# Nanobody design against a C_GCAxxG_C_C family protein

The target was a C_GCAxxG_C_C family protein from Thermodesulfobacteriota.

Target sequence: MPVRSAVHSYTNERLNCAQSILKAFKERNDISSDEISAARKLGGGKADNGTCGALHSALRLLDDPEKKESVRKSFVEVAGSEQCREIRAQNLISCLQCVEVAARFLDKTDR

Starting nanobody, numbered sequentially: QVQLQESGGGLVQPGGSLRLSCAASGTISDFSLRGWYRQAPGKERELVASILFLGTTNYAESVEGRFTISRDNVKNTLYLQMNSLKPEDTAMYYCRDNLSDSWGQGTQVTVSS

Modelled complex:
């Protein structure tokens, strides 16, 4: 269950939100351990344009632009924004919850 | 369409406890964030706590350690256990389902001597 795996990694394995998504989908998307390690730099809103790391990783694992847009829109409906800074300032959803949401929408869509 | 109904509010002394319930019915989504909000007279409505289907939570700093959000997925009911209540917790408490943008009617919590 990739959603449970992502939440577990964030909570128990000292991975950030971006890394947690990549690890949870490692086998399904043929993601290397090096790619997961490199995603450490994406935590804390350091992904392009300040994007939430969980969302950034989820979008990276989709090829179809229409699927990317669907996941982005669905994430924003739950999280209130795609920007890490705005999500944290609003404090309506936690970083761990962003991991759960992003993983759930990716899992639904990647099928 | 989700329908939400809160219960469990009341008058309590400082230091006391209350347990709020929010029963949900209708078309319920696993993807939706559920939460408790509160609004005191003359103040903006604020998030108190939220929870997702797998039980990941978020709390306002002012209530962390004192309030516990939980959910029963079989009964589709959201709970807020409020301990160590303070006069500052006096407010109307609302339950919300994020994706449907549904709100309950609210339940009043009053903390007073």
């Amino acid at each position: 269950m990739p959603v449970r795996s992502a939440v577990h990694s964030y909570t128990n394995e000292r991975l950030n939100c971006a890394q947690s998504i990549l690890k949870a989908f490692k086998e399904r998307n043929d993601i290397s351990s090096d790619e997961i390690s490199a995603a450490r730099k994406l935590g804390g809103g350091k992904a392009d344009n300040g994007t939430c790391g969980a969302l950034h990783s989820a979008l990276r694992l989709l090829d179809d632009p229409e699927k990317k847009e669907s996941v982005r829109k669905s994430f924003v409906e739950v999280a209130g924004s795609e920007q890490c800074r705005e999500i944290r300032a609003q404090n309506l959803i936690s970083c761990l919850q962003c991991v759960e949401v992003a993983a759930r929408f990716l899992d639904k869509t990647d099928r | 369409q989700v329908q939400l109904q809160e219960s469990g509010g009341g008058l309590v002394q400082p230091g006391g406890s209350l347990r709020l319930s929010c029963a949900a019915s209708g078309t319920i989504s696993d993807f939706s964030l559920r939460g408790w909000y509160r609004q005191a007279p003359g103040k903006e409505r604020e998030l108190v706590a939220s929870i997702l289907f797998l039980g990941t939570t978020n709390y306002a700093e002012s209530v962390e350690g004192r309030f516990t959000i939980s959910r029963d997925n079989v009964k589709n009911t959201l709970y807020l256990q409020m301990n160590s209540l303070k006069p500052e917790d006096t407010a109307m408490y609302y339950c919300r389902d994020n994706l449907s943008d549904s709100w309950g009617q609210g339940t009043q919590v009053t903390v007073s001597s």

All structures and binding outcomes here were computed, not measured.

## Trial 1: D30->E/F53->K/L99->I

Binder D30 formed a salt bridge with target R104, binder F53 grazed target E100 and R104, and binder L99 lay against target E77 and V78. For the binder carrying D30->E/F53->K/L99->I, predicted association was strongly disfavored relative to the start. No reliable pose emerged, and no single mutation could be blamed.

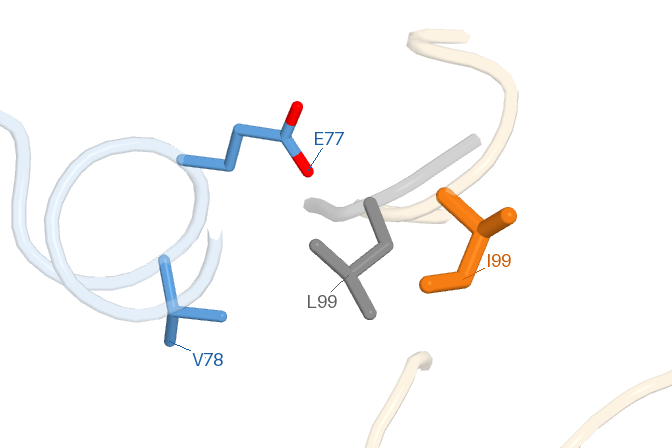
L99->I overlaid on the earlier pose, with the old side chain gray, the new one orange, and target E77 and V78 blue. Dashes in these pictures mark polar contacts in a single prediction; the discussion ignores those that don't recur across predictions.

## Trial 2: L52->V/L54->F/T56->K

In the binder's CDR2, L52, L54 and T56 together covered the target's helical residues V3, R4, V7, L96, Q97, E100 and V101. The sequence containing L52->V/L54->F/T56->K was predicted to bind far more loosely. Its placement was uncertain, perhaps because this patch needs closely fitting side chains.

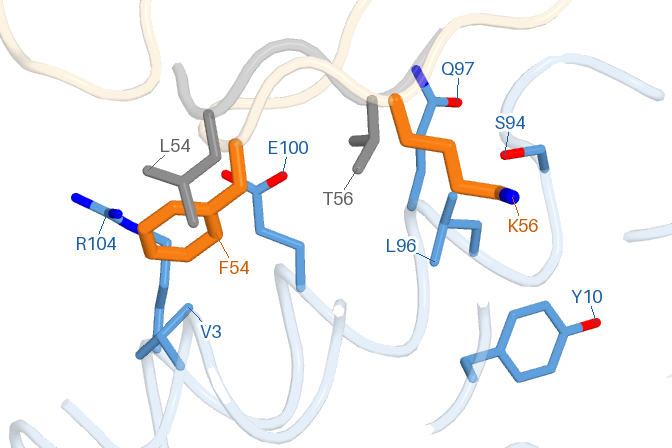
T56->K and L54->F overlaid on the earlier pose, near target V3, L96, Q97 and E100.

## Trial 3: F31->Y/N58->I

Binder F31, in CDR1, rested against target R104, F105 and K108, while binder N58, in CDR2, hydrogen-bonded to the target's N91 backbone. After F31->Y/N58->I, predicted affinity was lower. New contacts were unclear, but isoleucine's side chain cannot hydrogen-bond, and tyrosine's hydroxyl may have been costly to bury.

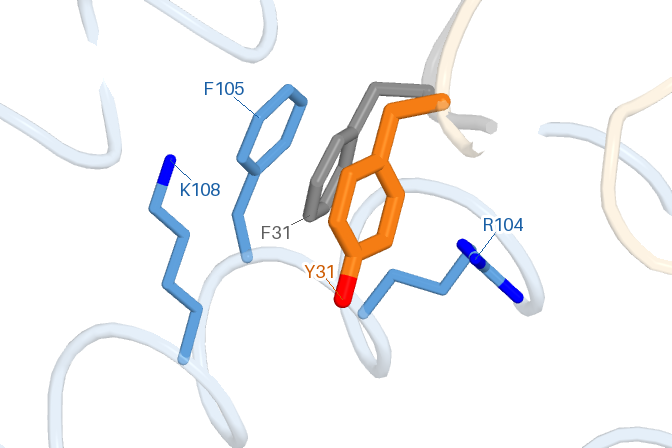
F31->Y overlaid on the earlier pose, near target R104, F105 and K108.

## Trial 4: N58->H

Besides bonding to target N91, binder N58 touched target S94 in the same loop. In our computational screen, N58->H was predicted to weaken binding greatly. The model gave no dependable pose, so contacts could not explain the drop.

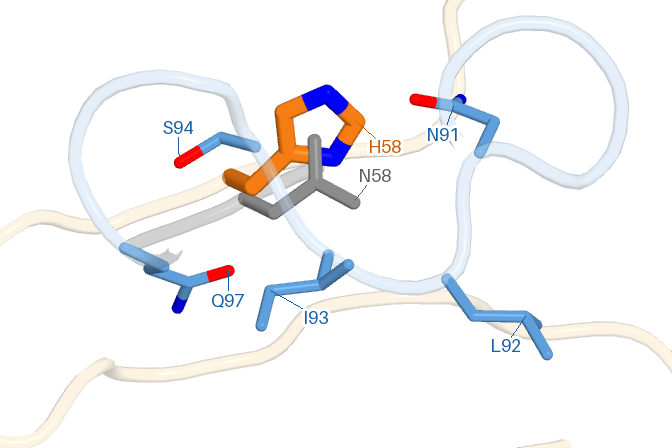
N58->H overlaid on the earlier pose, beside target N91 through S94.

## Trial 5: T56->I

Binder T56 contacted target V7, L96 and Q97 and hydrogen-bonded to target E100. With T56->I in the binder, predicted binding worsened. The pose was uncertain, though losing the hydroxyl that reached target E100 may have mattered in this sequence.

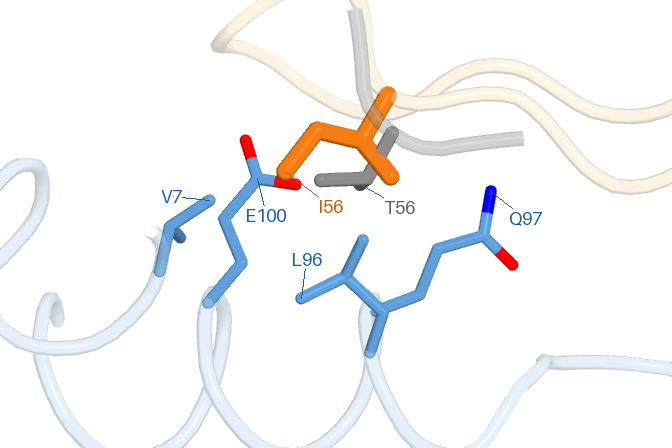
T56->I near target V7, L96, Q97 and E100.

## Trial 6: S50->M/I51->H/N58->T

Binder S50 hydrogen-bonded to target Q97, which binder I51 only brushed, and binder N58 held target N91 and S94. For the binder carrying S50->M/I51->H/N58->T, modelled association was disfavored relative to the start. It could not be placed reliably; possibly the changes disturbed CDR2's hydrogen bonds.

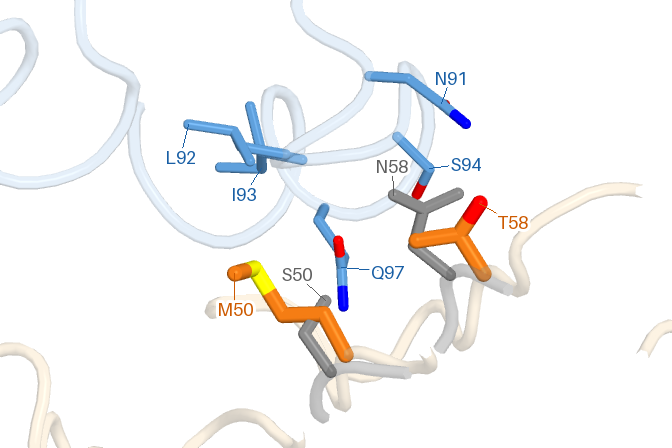
N58->T and S50->M overlaid on the earlier pose, near target N91, S94 and Q97.

## Trial 7: L52->N

Binder L52 nestled against target Q97, E100 and V101. The sequence containing L52->N was predicted to bind much more loosely. It found no convincing pose. Asparagine is near leucine in size but polar, suggesting that this helix face prefers a hydrophobic partner.

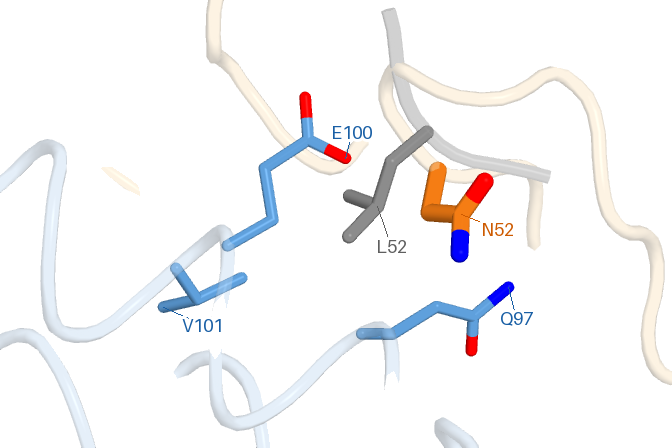
L52->N near target Q97, E100 and V101.

## Trial 8: D30->I/L52->V/L54->A

Binder D30 paired with target R104, while binder L52 and L54 shared target E100. After D30->I/L52->V/L54->A, expected affinity was far lower. The pose was unresolved. Removing a charge while shortening both leucines plausibly sacrificed electrostatic attraction and buried surface together.

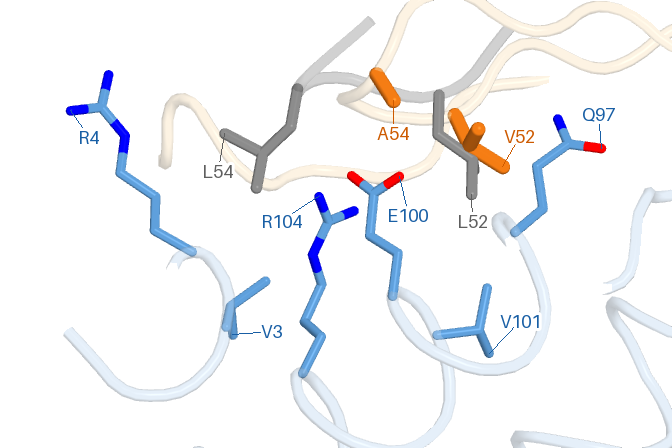
L52->V and L54->A near target V3, R4, E100 and V101.

## Trial 9: D30->W/L52->F

Binder D30 supplied the salt bridge to target R104, and binder L52 met the same helix around target V101. In our screen, D30->W/L52->F was predicted to weaken binding sharply. No trustworthy complex formed; either aromatic ring, or the lost charge, could have been responsible.

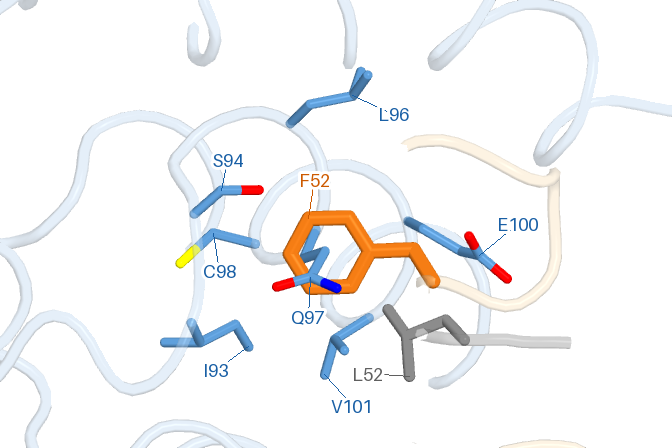
L52->F overlaid on the earlier pose, near target I93, Q97, E100 and V101.

## Trial 10: L52->W

This trial enlarged only binder L52, the partner of target Q97, E100 and V101. With L52->W, computed binding worsened greatly. The pose was again doubtful. Since both polar asparagine and bulky tryptophan fared poorly, the site probably requires leucine's shape as well as its hydrophobicity.

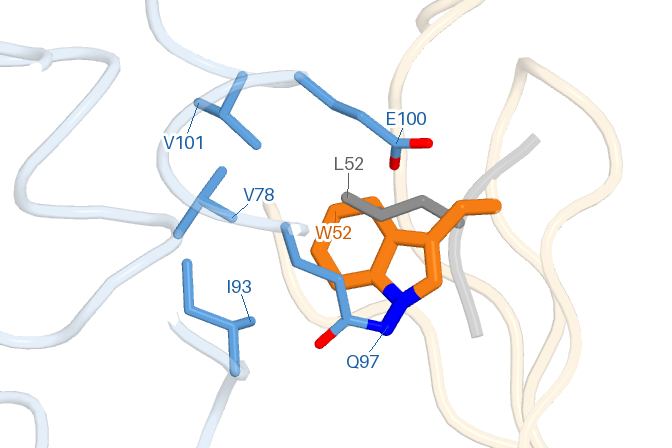
L52->W near target V78, I93, Q97, E100 and V101.

## Trial 11: F53->Q/T56->I/T57->P

Binder F53 skimmed target E100 and R104, binder T56 hydrogen-bonded to target E100, and the binder's T57 backbone bonded to target S94. For the binder carrying F53->Q/T56->I/T57->P, predicted association was favored over the start, making it the best design so far.

Binder Q53 now lay along target R104 and hydrogen-bonded to it. Binder I56 lost the bond to target E100 but still contacted target V7, L96 and Q97, keeping its backbone bond to the last. Binder P57 only grazed target S94 and Q97. Because T56->I alone had hurt, glutamine's new bond or proline's stiffening of the backbone probably compensated.

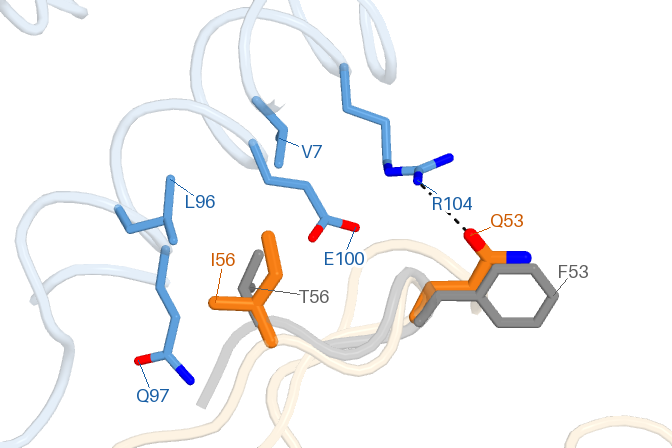
T56->I and F53->Q near target V7, L96, Q97, E100 and R104.

## Trial 12: N58->H

In the new background, binder N58 still bonded to the target's N91 backbone and touched target S94. The sequence containing N58->H was predicted to bind more tightly and was carried forward.

Binder H58 kept that bond, added another to target N91, and rested against target N91, I93 and S94, although binder Q53 lost its bond to target R104. The same mutation had hurt in trial 4, so the intervening CDR2 changes may have positioned the ring to fit this loop.

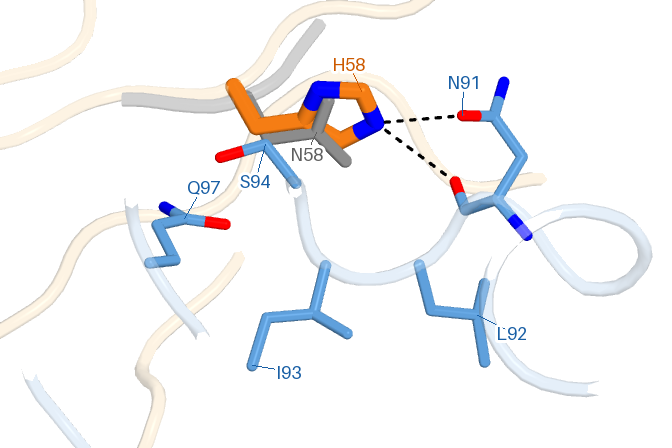
N58->H beside target N91 through S94.

## Trial 13: D101->N

Binder D101, in CDR3, had no persistent contact with the target. After D101->N, predicted affinity was far lower than for the best design so far. Binder N101 made none either, leaving the loss unexplained by contacts.

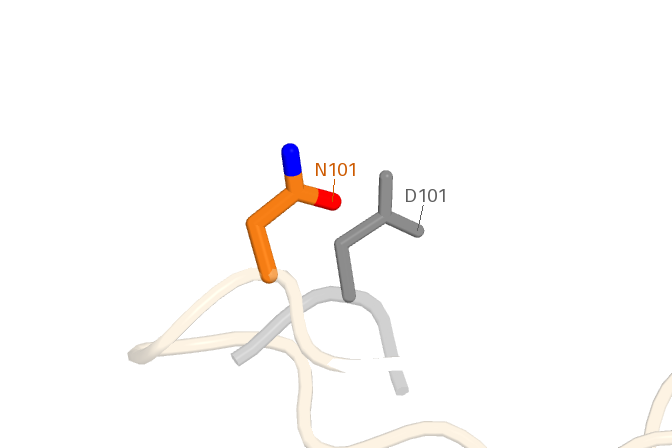
D101->N, with no target residue close enough to draw.

## Trial 14: L54->F/I56->Y/P57->L

Binder L54 contacted target R4 and E100, binder I56 covered target V7, L96 and Q97, and binder P57 brushed target Q97. In our screen, L54->F/I56->Y/P57->L was predicted to weaken binding severely. Placement was unreliable; the rings may have crowded the helices, or CDR2 may have loosened without proline.

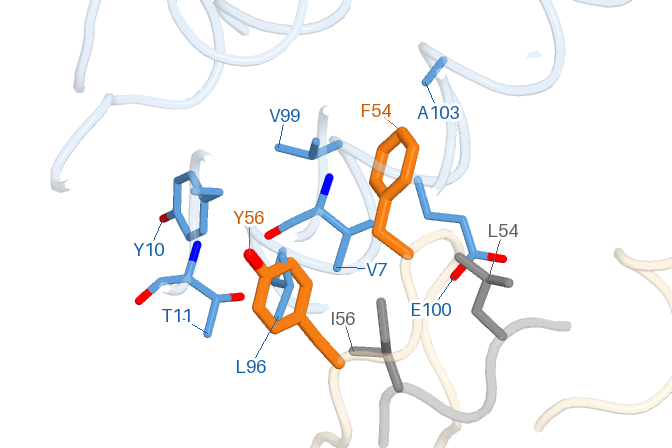
I56->Y and L54->F overlaid on the earlier pose, near target V7, Y10, L96 and E100.

## Trial 15: R34->L/D101->N

Neither binder R34, in CDR1, nor binder D101 touched the target consistently. With R34->L/D101->N, predicted binding improved, and both mutations were kept.

Neither new residue made lasting target contact, but binder Q53 regained its bond to target R104 and binder L99 left target V78. Since D101->N alone had hurt, R34->L evidently rescued it. Removing both opposite charges may have preserved a balance within the nanobody that removing one upset.

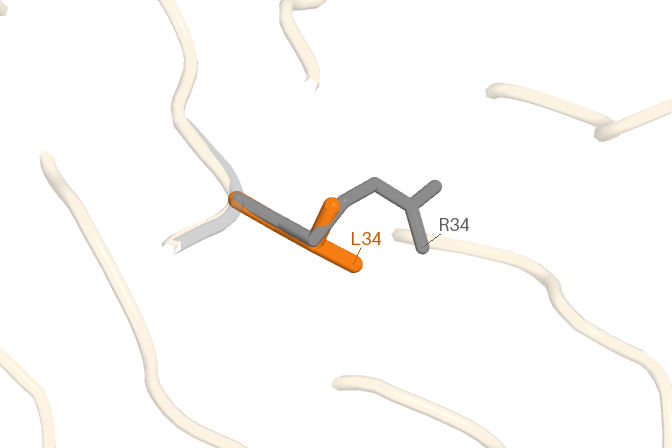
R34->L, with no target residue close enough to draw.

## Trial 16: I51->T/Q53->L/L54->F

Binder I51 grazed target Q97, binder Q53 bonded to target R104, and binder L54 contacted target R4 and E100. For the binder carrying I51->T/Q53->L/L54->F, predicted association was strongly disfavored relative to the best design so far.

Binder T51 still grazed target Q97, but binder L53 disengaged and binder F54 only skimmed target E100 and R104. Binder S50 and H58 lost bonds to the target loop's backbone. New contacts, including binder Y37 against target L92, suggested a shifted, poorer fit.

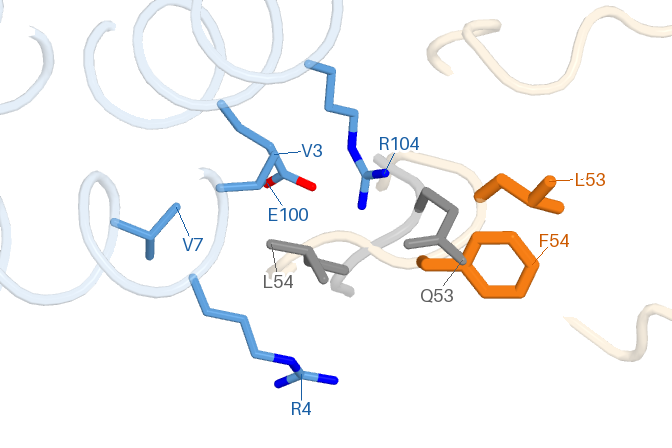
L54->F and Q53->L near target R4, E100 and R104.

## Trial 17: Q53->Y/I56->T/H58->N

Binder Q53 held target R104, binder I56 reached target V7, L96 and Q97, and binder H58 spanned target N91 through S94. The sequence containing Q53->Y/I56->T/H58->N was predicted to bind more loosely.

Binder Y53 touched target R104 without hydrogen-bonding, binder T56 traded target V7 for a bond to target E100, and binder N58 retained only target S94. The restored threonine bond apparently could not offset these losses.

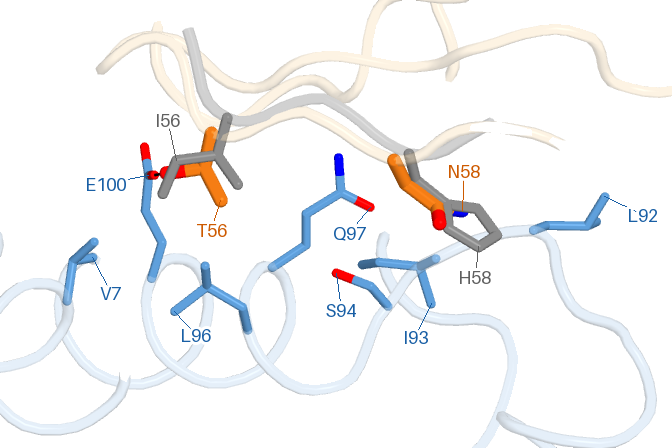
H58->N and I56->T near target V7, S94, Q97 and E100.

## Trial 18: N98->I

Binder N98, in CDR3, hydrogen-bonded to the target's V78 backbone. After N98->I, modelled affinity was far lower. Binder I98 merely brushed target V78, and binder Q53 lost its bond to target R104. The amide probably provided an anchor that a hydrocarbon could not.

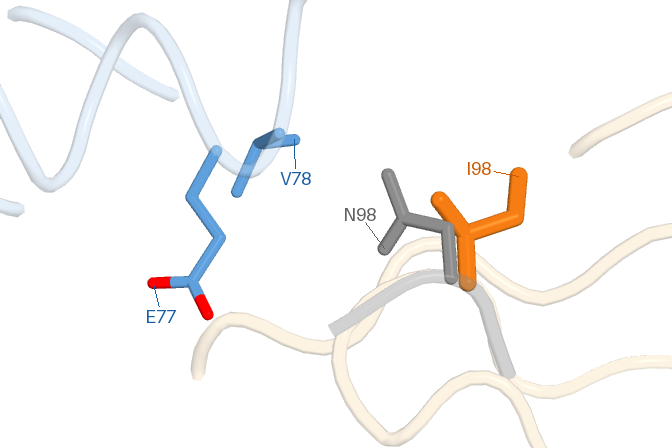
N98->I near target E77 and V78.

## What the predictions favor

The best design overall came from trial 15. It carried R34->L/F53->Q/T56->I/T57->P/N58->H/D101->N and was predicted to bind far better than the start, with a confidently modelled interface.

Final sequence: QVQLQESGGGLVQPGGSLRLSCAASGTISDFSLLGWYRQAPGKERELVASILQLGIPHYAESVEGRFTISRDNVKNTLYLQMNSLKPEDTAMYYCRDNLSNSWGQGTQVTVSS

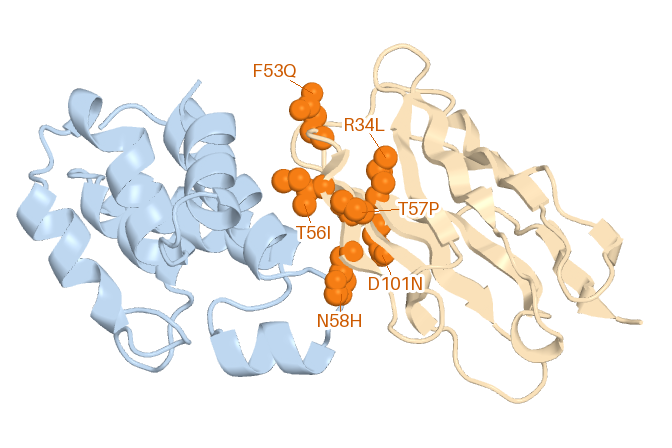
The final complex, with the target pale blue, the binder pale orange, and side chains changed from the start as orange spheres.

The predictions favored an interface centered on CDR2, with medium-sized aliphatic side chains at binder L52, L54 and I56 against the target's helices. Around them, they favored hydrogen-bonding side chains: binder S50 for target L92, binder Q53 for target R104, binder H58 for target N91, and binder N98 for target V78. Binder F31 added aromatic contact with target R104, F105 and K108, while binder L33 and L47 covered target I93 and L92.

The predictions argued against polar or bulky replacements for binder L52 and against losing the binder's N98 amide. Every variant with binder F54 also fared poorly, though that mutation was never isolated. Context mattered too: T56->I, N58->H and D101->N each lowered predicted binding when first tried alone, and were favored only alongside other mutations.